# Designing a minibinder against a DUF2513 domain-containing protein

The target is a DUF2513 domain-containing protein from Bacillota.

Target sequence: MKIIRLNNDCVRDLLLAIEENVGLKEYMSIDSLQLKSYSQDDLQYTALKLEEAGYINAKVSKYLDGSMDIYIFSLTWNGHKFLDNIRDNNVWSKTKGIVSKFASVSLDVLEKVAAQVITNMISQQIGQ

Starting minibinder: DEAIEVFKGMSADQLKELMKEMVAKAFSEKEIEAMYAEFAKENGGSLSDEEIKEFYISLFKKYEEKKEAEEQ

A model of the two together, with the target as the first chain:
Amino acid sequence: MKIIRLNNDCVRDLLLAIEENVGLKEYMSIDSLQLKSYSQDDLQYTALKLEEAGYINAKVSKYLDGSMDIYIFSLTWNGHKFLDNIRDNNVWSKTKGIVSKFASVSLDVLEKVAAQVITNMISQQIGQ
Amino acid sequence: DEAIEVFKGMSADQLKELMKEMVAKAFSEKEIEAMYAEFAKENGGSLSDEEIKEFYISLFKKYEEKKEAEEQ
């Protein structure tokens, strides 16, 4: 039995791909985003969790054979804010360094750690 | 260390939720409740937000010590 967990790099890469490809179109299938580094299970799970968290607008079509299609319409306002925090490679590297000490973390935890990393980096720069 | 400095910047509620999720494989809920009760007793029975943060930062340090011992 395979345990599906949130893949943090998949979260960031999917948000970036949505921002790049979907913002002016009506929608795109998740498969059209060409995120080859990630399994379909990782991509679908990540999209479902991002939608559940209110970071993206998406629709799911489920079929009798257990397969799904996921169509992505937009980043929400909160999705844009979350992506803005994690797009910077220094913030992302530090965030991953902290959360990697633990087995897995939710999107809520990931967002909170990233936001605090930014706050600490700004304070260090200002305080010198 | 970098992680501890980040944790110190969080609110007590944020740090509590973070630590409960992050240390779940190393400490059971019963163990955490017992540690919290003992800490609260040592600090007068009711904890301020800063004392709650102190507790969860100490829990993280115990988590790290446990992981290091397991790697030996």

All structures and binding effects described here are predicted by computation, and none has been measured in the lab.

## Helix 2 and the loop leading into it

The first mutant, Q14N+K25E, ranks better than the starting design. Neither original residue, both in the binder's helix 2, holds a steady contact with the target. Now N14 rests against target K112 and E25 grazes target A103, while binder M10 picks up target K112 and binder M22 picks up target V105. A closer fit along this helix may be the reason, though the credit can't be divided between the changes. Both are kept, and this mutant becomes the incumbent, the design to beat.

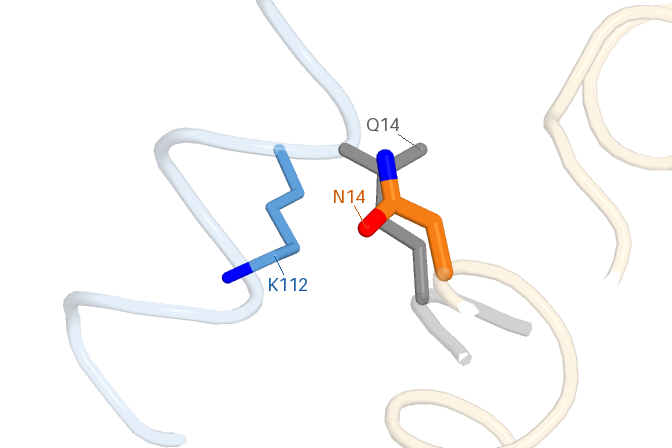
Q14N beside target K112, with the old side chain in gray, the new one in orange and target residues in blue. These views use one predicted model apiece and draw its polar contacts as dashes; a bond that most other predictions lack is treated as absent in the text.

M10S+E21N scores far below the incumbent. In the loop before helix 2, serine 10 hydrogen-bonds to target Q116 but lacks methionine's reach to target K112, which binder N14 also lets go. E21 hydrogen-bonds to both the side chain and backbone of target S106 and lies against target V109, whereas N21 only brushes V109. Either shortening could be costly.

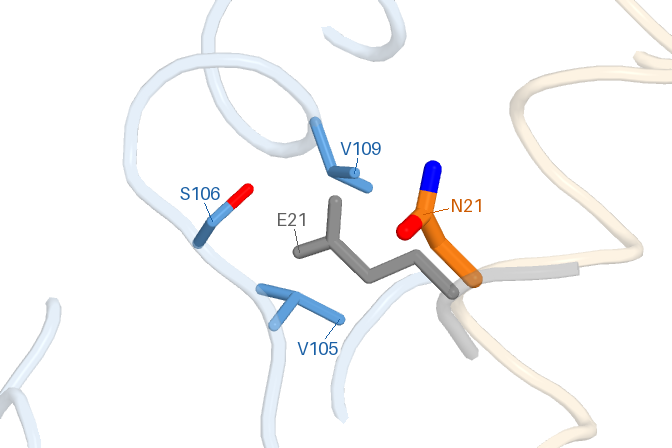
E21N with target V105, S106 and V109.

With V6T+V23W, the design ranks far worse. Binder V6, in helix 1, nestles among target I98, Q116 and V117. Threonine has a similar shape but puts a hydroxyl into this largely greasy spot, and loses V117. Binder E5 and G9 also lose backbone hydrogen bonds to target N120 and Q116. In helix 2, W23 makes no lasting contact where valine just reached target F102. Helix 2 gains some packing elsewhere, but helix 1 appears to loosen, and either change could be responsible.

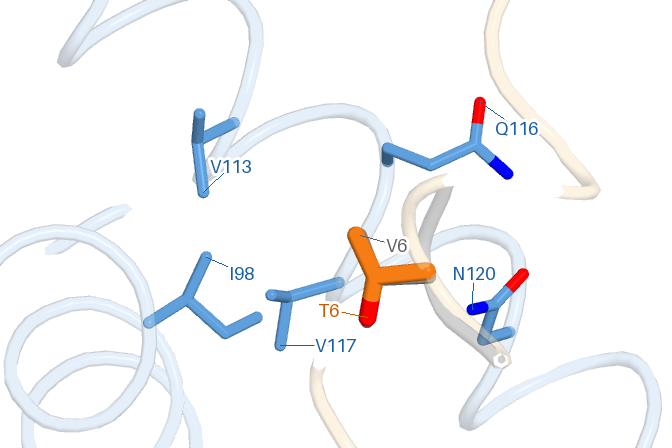
V6T among target I98, V113, Q116, V117 and N120.

E21D alone ranks worse. Aspartate keeps the charge but is a carbon shorter, and it only skims target S106 and V109, without the hydrogen bonds. Binder E17 gains a salt bridge to target K112, yet also ends up near the like-charged target D108. The inference is that position 21 needs glutamate's reach as well as its acidic tip.

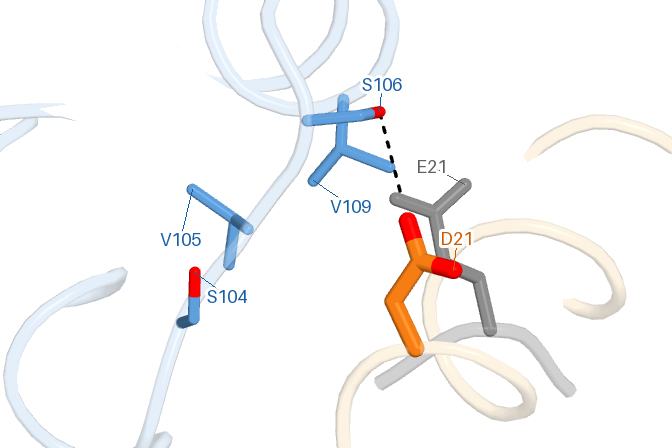
E21D with target S104, V105, S106 and V109.

## The faces of helices 1, 2 and 4

Y63N scores below the incumbent. The tyrosine, in binder helix 4, lies against the ring of target F102, and the small, polar asparagine finds no stable partner. Binder M22 also slips off target V105 and V109, so a ring at 63 may help hold the surrounding hydrophobic cluster together.

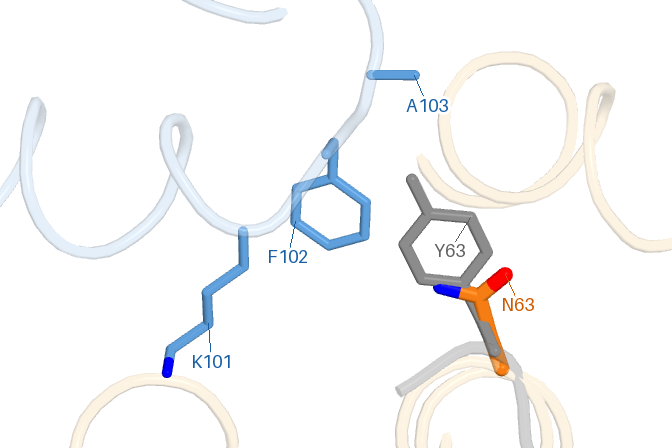
Y63N near target K101, F102 and A103.

A3I+M10K ranks far worse. In the incumbent, binder A3 fits against target I98 and K101, and binder M10 against target K112 and Q116. The mutant can't be placed on the target with any confidence, so there are no new contacts to read. Crowding at position 3 and repulsion between lysine 10 and target K112 are both plausible, but remain guesses.

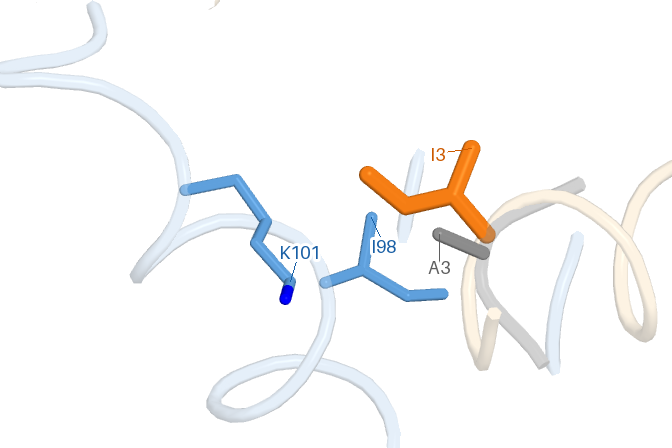
A3I with target I98 and K101.

The helix 2 pair E21M+M22Q comes out worse in the ranking. Methionine 21 can't reproduce the hydrogen bonds to target S106 and has no consistent contact. Glutamine 22 keeps target F102 but gives up target V105 and V109, nonpolar side chains that should suit methionine better than an amide. Binder L18 and M19 now reach F102, but the design as a whole still suffers.

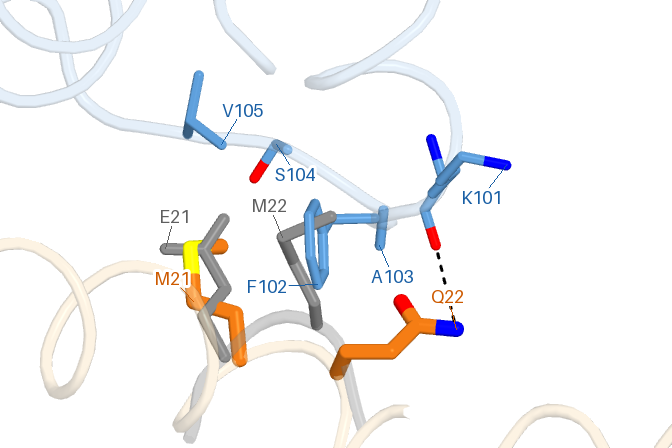
M22Q and E21M near target K101, F102, A103, S104 and V105, with the old binder laid onto the new pose.

D1N scores about level with the incumbent and isn't kept. At the binder's N-terminus, aspartate and asparagine alike make only glancing contact with target K101. Binder M10 adds a contact with target V113, to no evident benefit. The charge at position 1 seems to matter little.

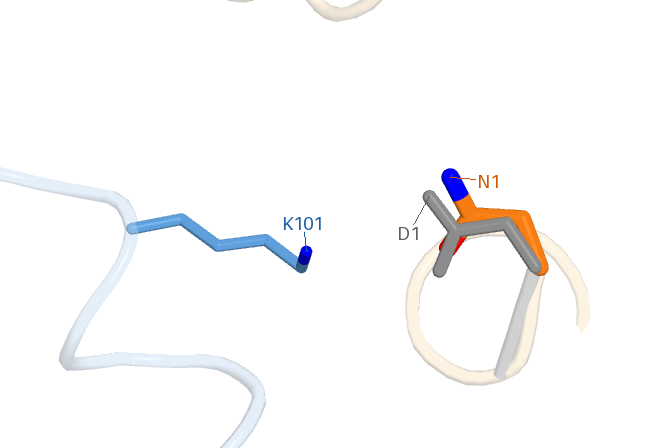
D1N next to target K101.

E21L ranks worse. Leucine preserves the packing against target V109 but has no polar atoms in its side chain to offer target S106. Together with E21D, this suggests that neither grease nor charge is enough at position 21, and that the hydrogen bonds are what count.

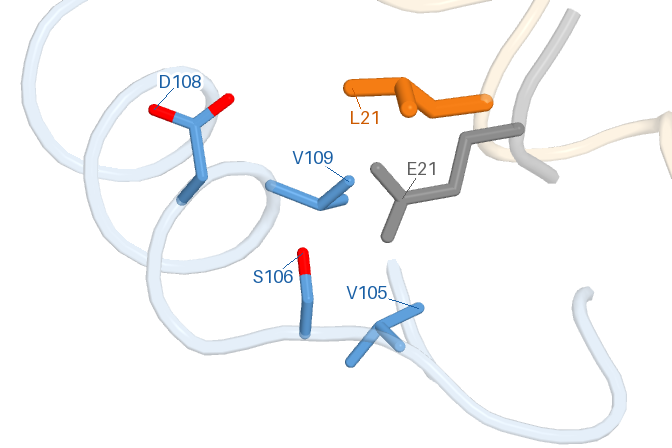
E21L with target V105, S106, D108 and V109.

V6L+Y63L lands far below the incumbent. Both leucines keep their predecessors' partners: target I98, Q116 and V117 for position 6, and target F102 for position 63. Elsewhere, binder E5 loses its backbone hydrogen bond to target N120, and binder M10 and N14 leave target K112, while binder L18 and K67 gain contacts. The larger residue at 6 might displace helix 1, or leucine might be a poor stand-in for a ring at 63. Touching the same residues evidently doesn't guarantee an equally good fit.

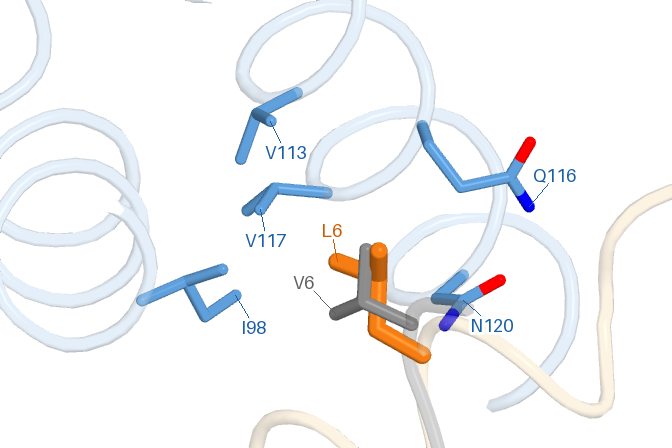
V6L among target I98, V113, Q116, V117 and N120.

For M19I, the ranking is worse, although neither residue at this helix 2 position is steadily in touch with the target. Binder M10 loses target K112, binder M22 loses target V105, and binder E17 gains a salt bridge to K112. The direct contacts offer no explanation, but a beta-branched side chain could disturb the binder's own helix packing.

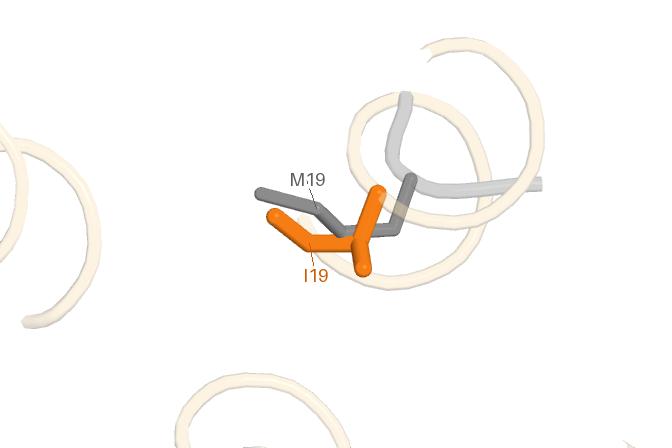
M19I, with no target residue close enough to be drawn.

F7M also scores below the incumbent. The phenylalanine in helix 1 presses on target I98, and methionine doesn't maintain that contact. Both are hydrophobic, so the broad, rigid ring probably fills this space better than a flexible chain does.

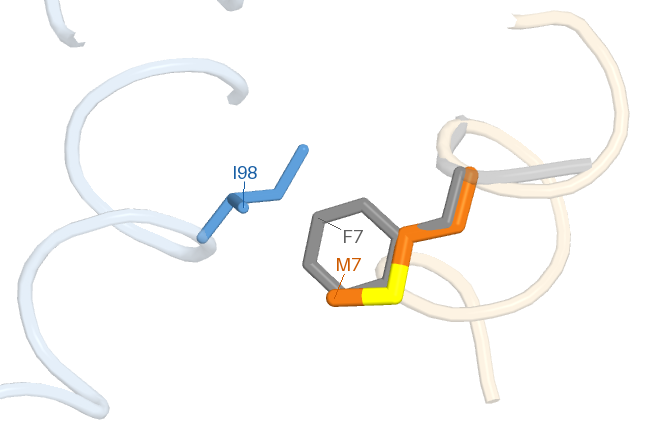
F7M beside target I98.

D1E+A3F ranks far worse. E1 loses the faint contact with target K101, while F3 meets the same target residues as alanine, I98 and K101, with much more bulk. Since D1N makes little difference, crowding at position 3 is the likelier cause, though no mutant tests A3F alone.

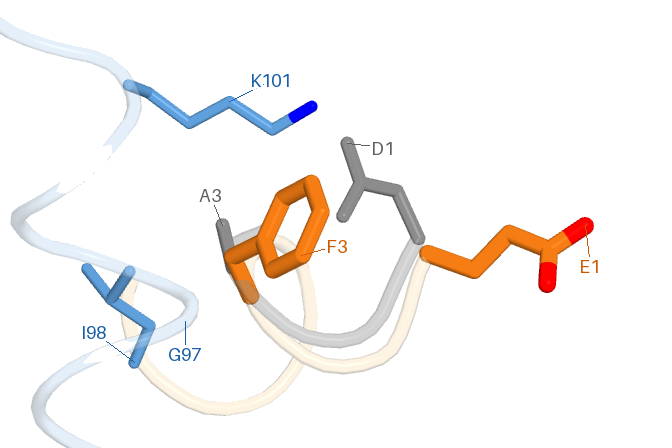
A3F and D1E near target G97, I98 and K101.

## Around target K112, K101 and F102

M10F ranks better. Like methionine, phenylalanine lies against target K112 and Q116, and it also covers target V113 between them. A flat ring is well suited to a patch formed by a valine and the carbon stems of lysine and glutamine. Binder E25 settles onto target A103 too. The improvement comes despite the loss of binder G9's backbone hydrogen bond to Q116 and binder N14's contact with K112. The new incumbent carries Q14N+K25E+M10F.

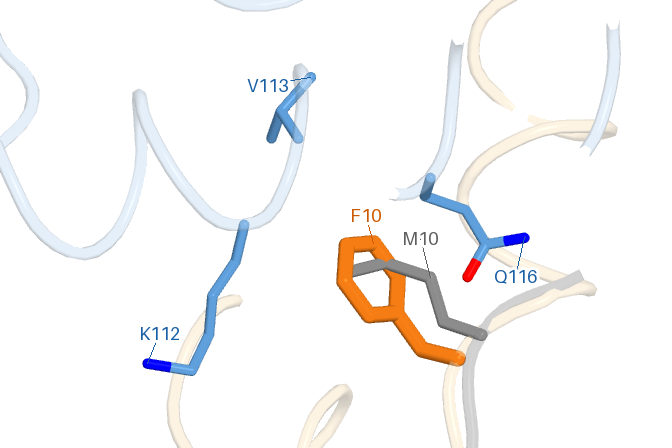
M10F against target K112, V113 and Q116.

E64F scores far below that incumbent. The glutamate in helix 4 forms a salt bridge with target K101. Phenylalanine can lean on the lysine but can't pair with its charge, which probably explains the drop. A new contact between binder M19 and target F102 doesn't make up for it.

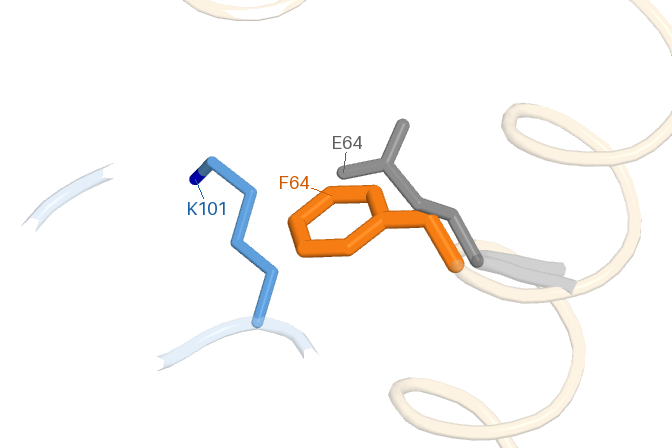
E64F next to target K101.

L18A scores above the incumbent. The leucine in helix 2 sits against target V109 and K112, while alanine only just reaches V109, and binder N14 regains its contact with K112. Lost packing doesn't explain an improvement by itself. Possibly the smaller, helix-friendly residue relieves crowding near F10 and lets its neighbors settle. L18A joins the incumbent.

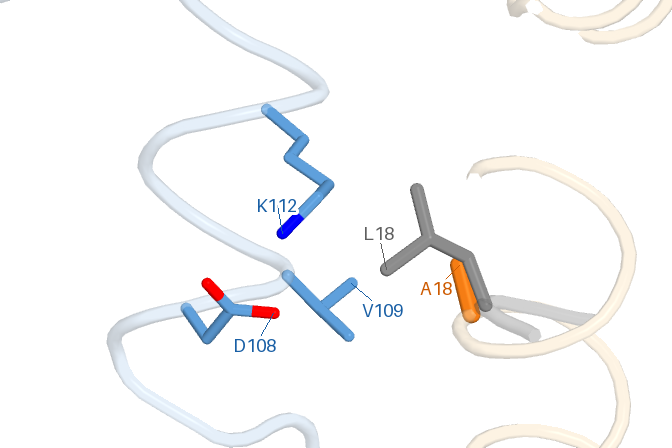
L18A with target D108, V109 and K112.

With F10I+N14D, the ranking is far worse. Isoleucine 10 keeps only target Q116, leaving target K112 and V113. Aspartate 14 still touches K112 and adds a salt bridge to it, but sits close to the negative target D108. Helix 2 appears to shift as well: binder E21 trades its hydrogen bonds with target S106 for a salt bridge to target R5, and binder E17 takes over at S106. Lost ring packing and charge repulsion could both contribute.

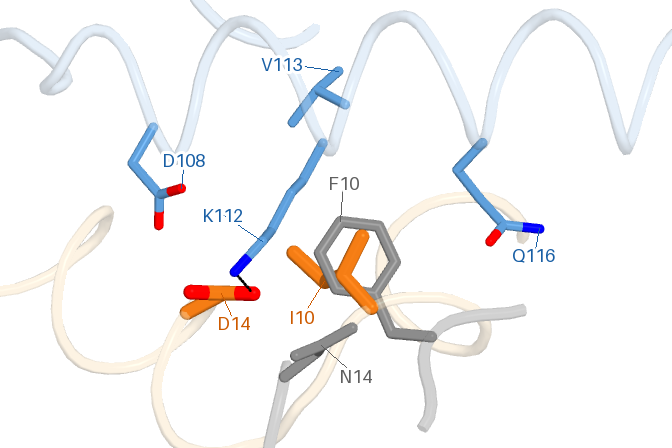
F10I and N14D with target D108, K112, V113 and Q116.

Y63F ranks about the same as the incumbent and isn't adopted. Either ring rests on target F102, and a new hydrogen bond from binder E25 to the backbone of target A103 brings no clear advantage. Read alongside Y63N, this suggests that the ring matters and the hydroxyl is dispensable.

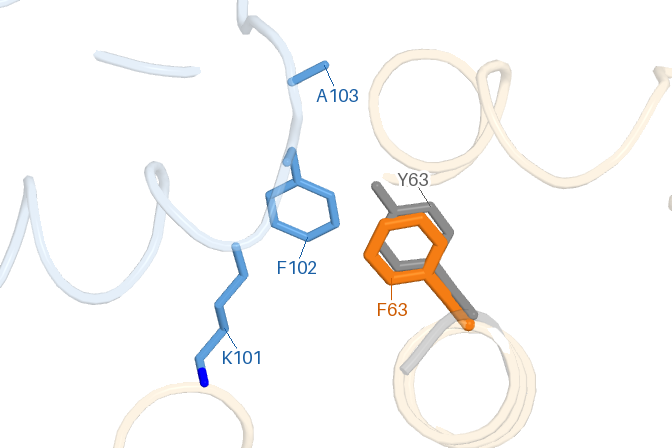
Y63F near target K101, F102 and A103.

## The whole interface and what the target wants

The best design overall carries M10F+Q14N+L18A+K25E. It ranks far better than the starting design, and its interface is predicted with confidence.

Final sequence: DEAIEVFKGFSADNLKEAMKEMVAEAFSEKEIEAMYAEFAKENGGSLSDEEIKEFYISLFKKYEEKKEAEEQ

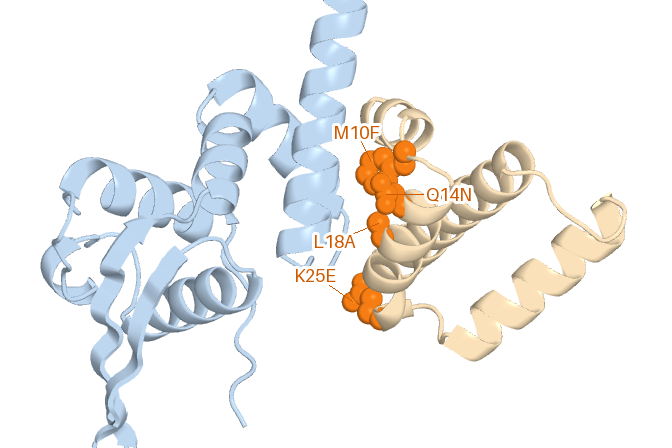
The whole final complex, with the target in pale blue, the binder in pale orange and the side chains that differ from the start as orange spheres.

The predictions favor a hydrophobic center shaped to the target's I98, F102, V109 and V113. On the binder, that means phenylalanine at 7 against target I98 and F102, phenylalanine at 10 across target K112, V113 and Q116, and an aromatic ring at 63 on target F102. Binder M22 covers target F102, V105 and V109, and the untested F60 meets target K101 and F102. Alanine is preferred to leucine at 18. Alanine at 3 and valine at 6 also look worth keeping, though their replacements are only tested in pairs.

Around that center, the predictions favor glutamate at binder position 21 to hydrogen-bond with target S106, and glutamate at 64 to pair with target K101. Binder E2 forms another salt bridge, with target K94, and binder E5 a backbone hydrogen bond with target N120, but neither is varied. N14 and E25 are supported only as a pair.

For predicted binding, avoid shortening E21, making either E21 or E64 hydrophobic, removing the rings at 7 or 63, or putting isoleucine at 19. On the weaker evidence of paired changes, also avoid bulk at 3, serine, lysine or isoleucine at 10, and an acid at 14 beside target D108.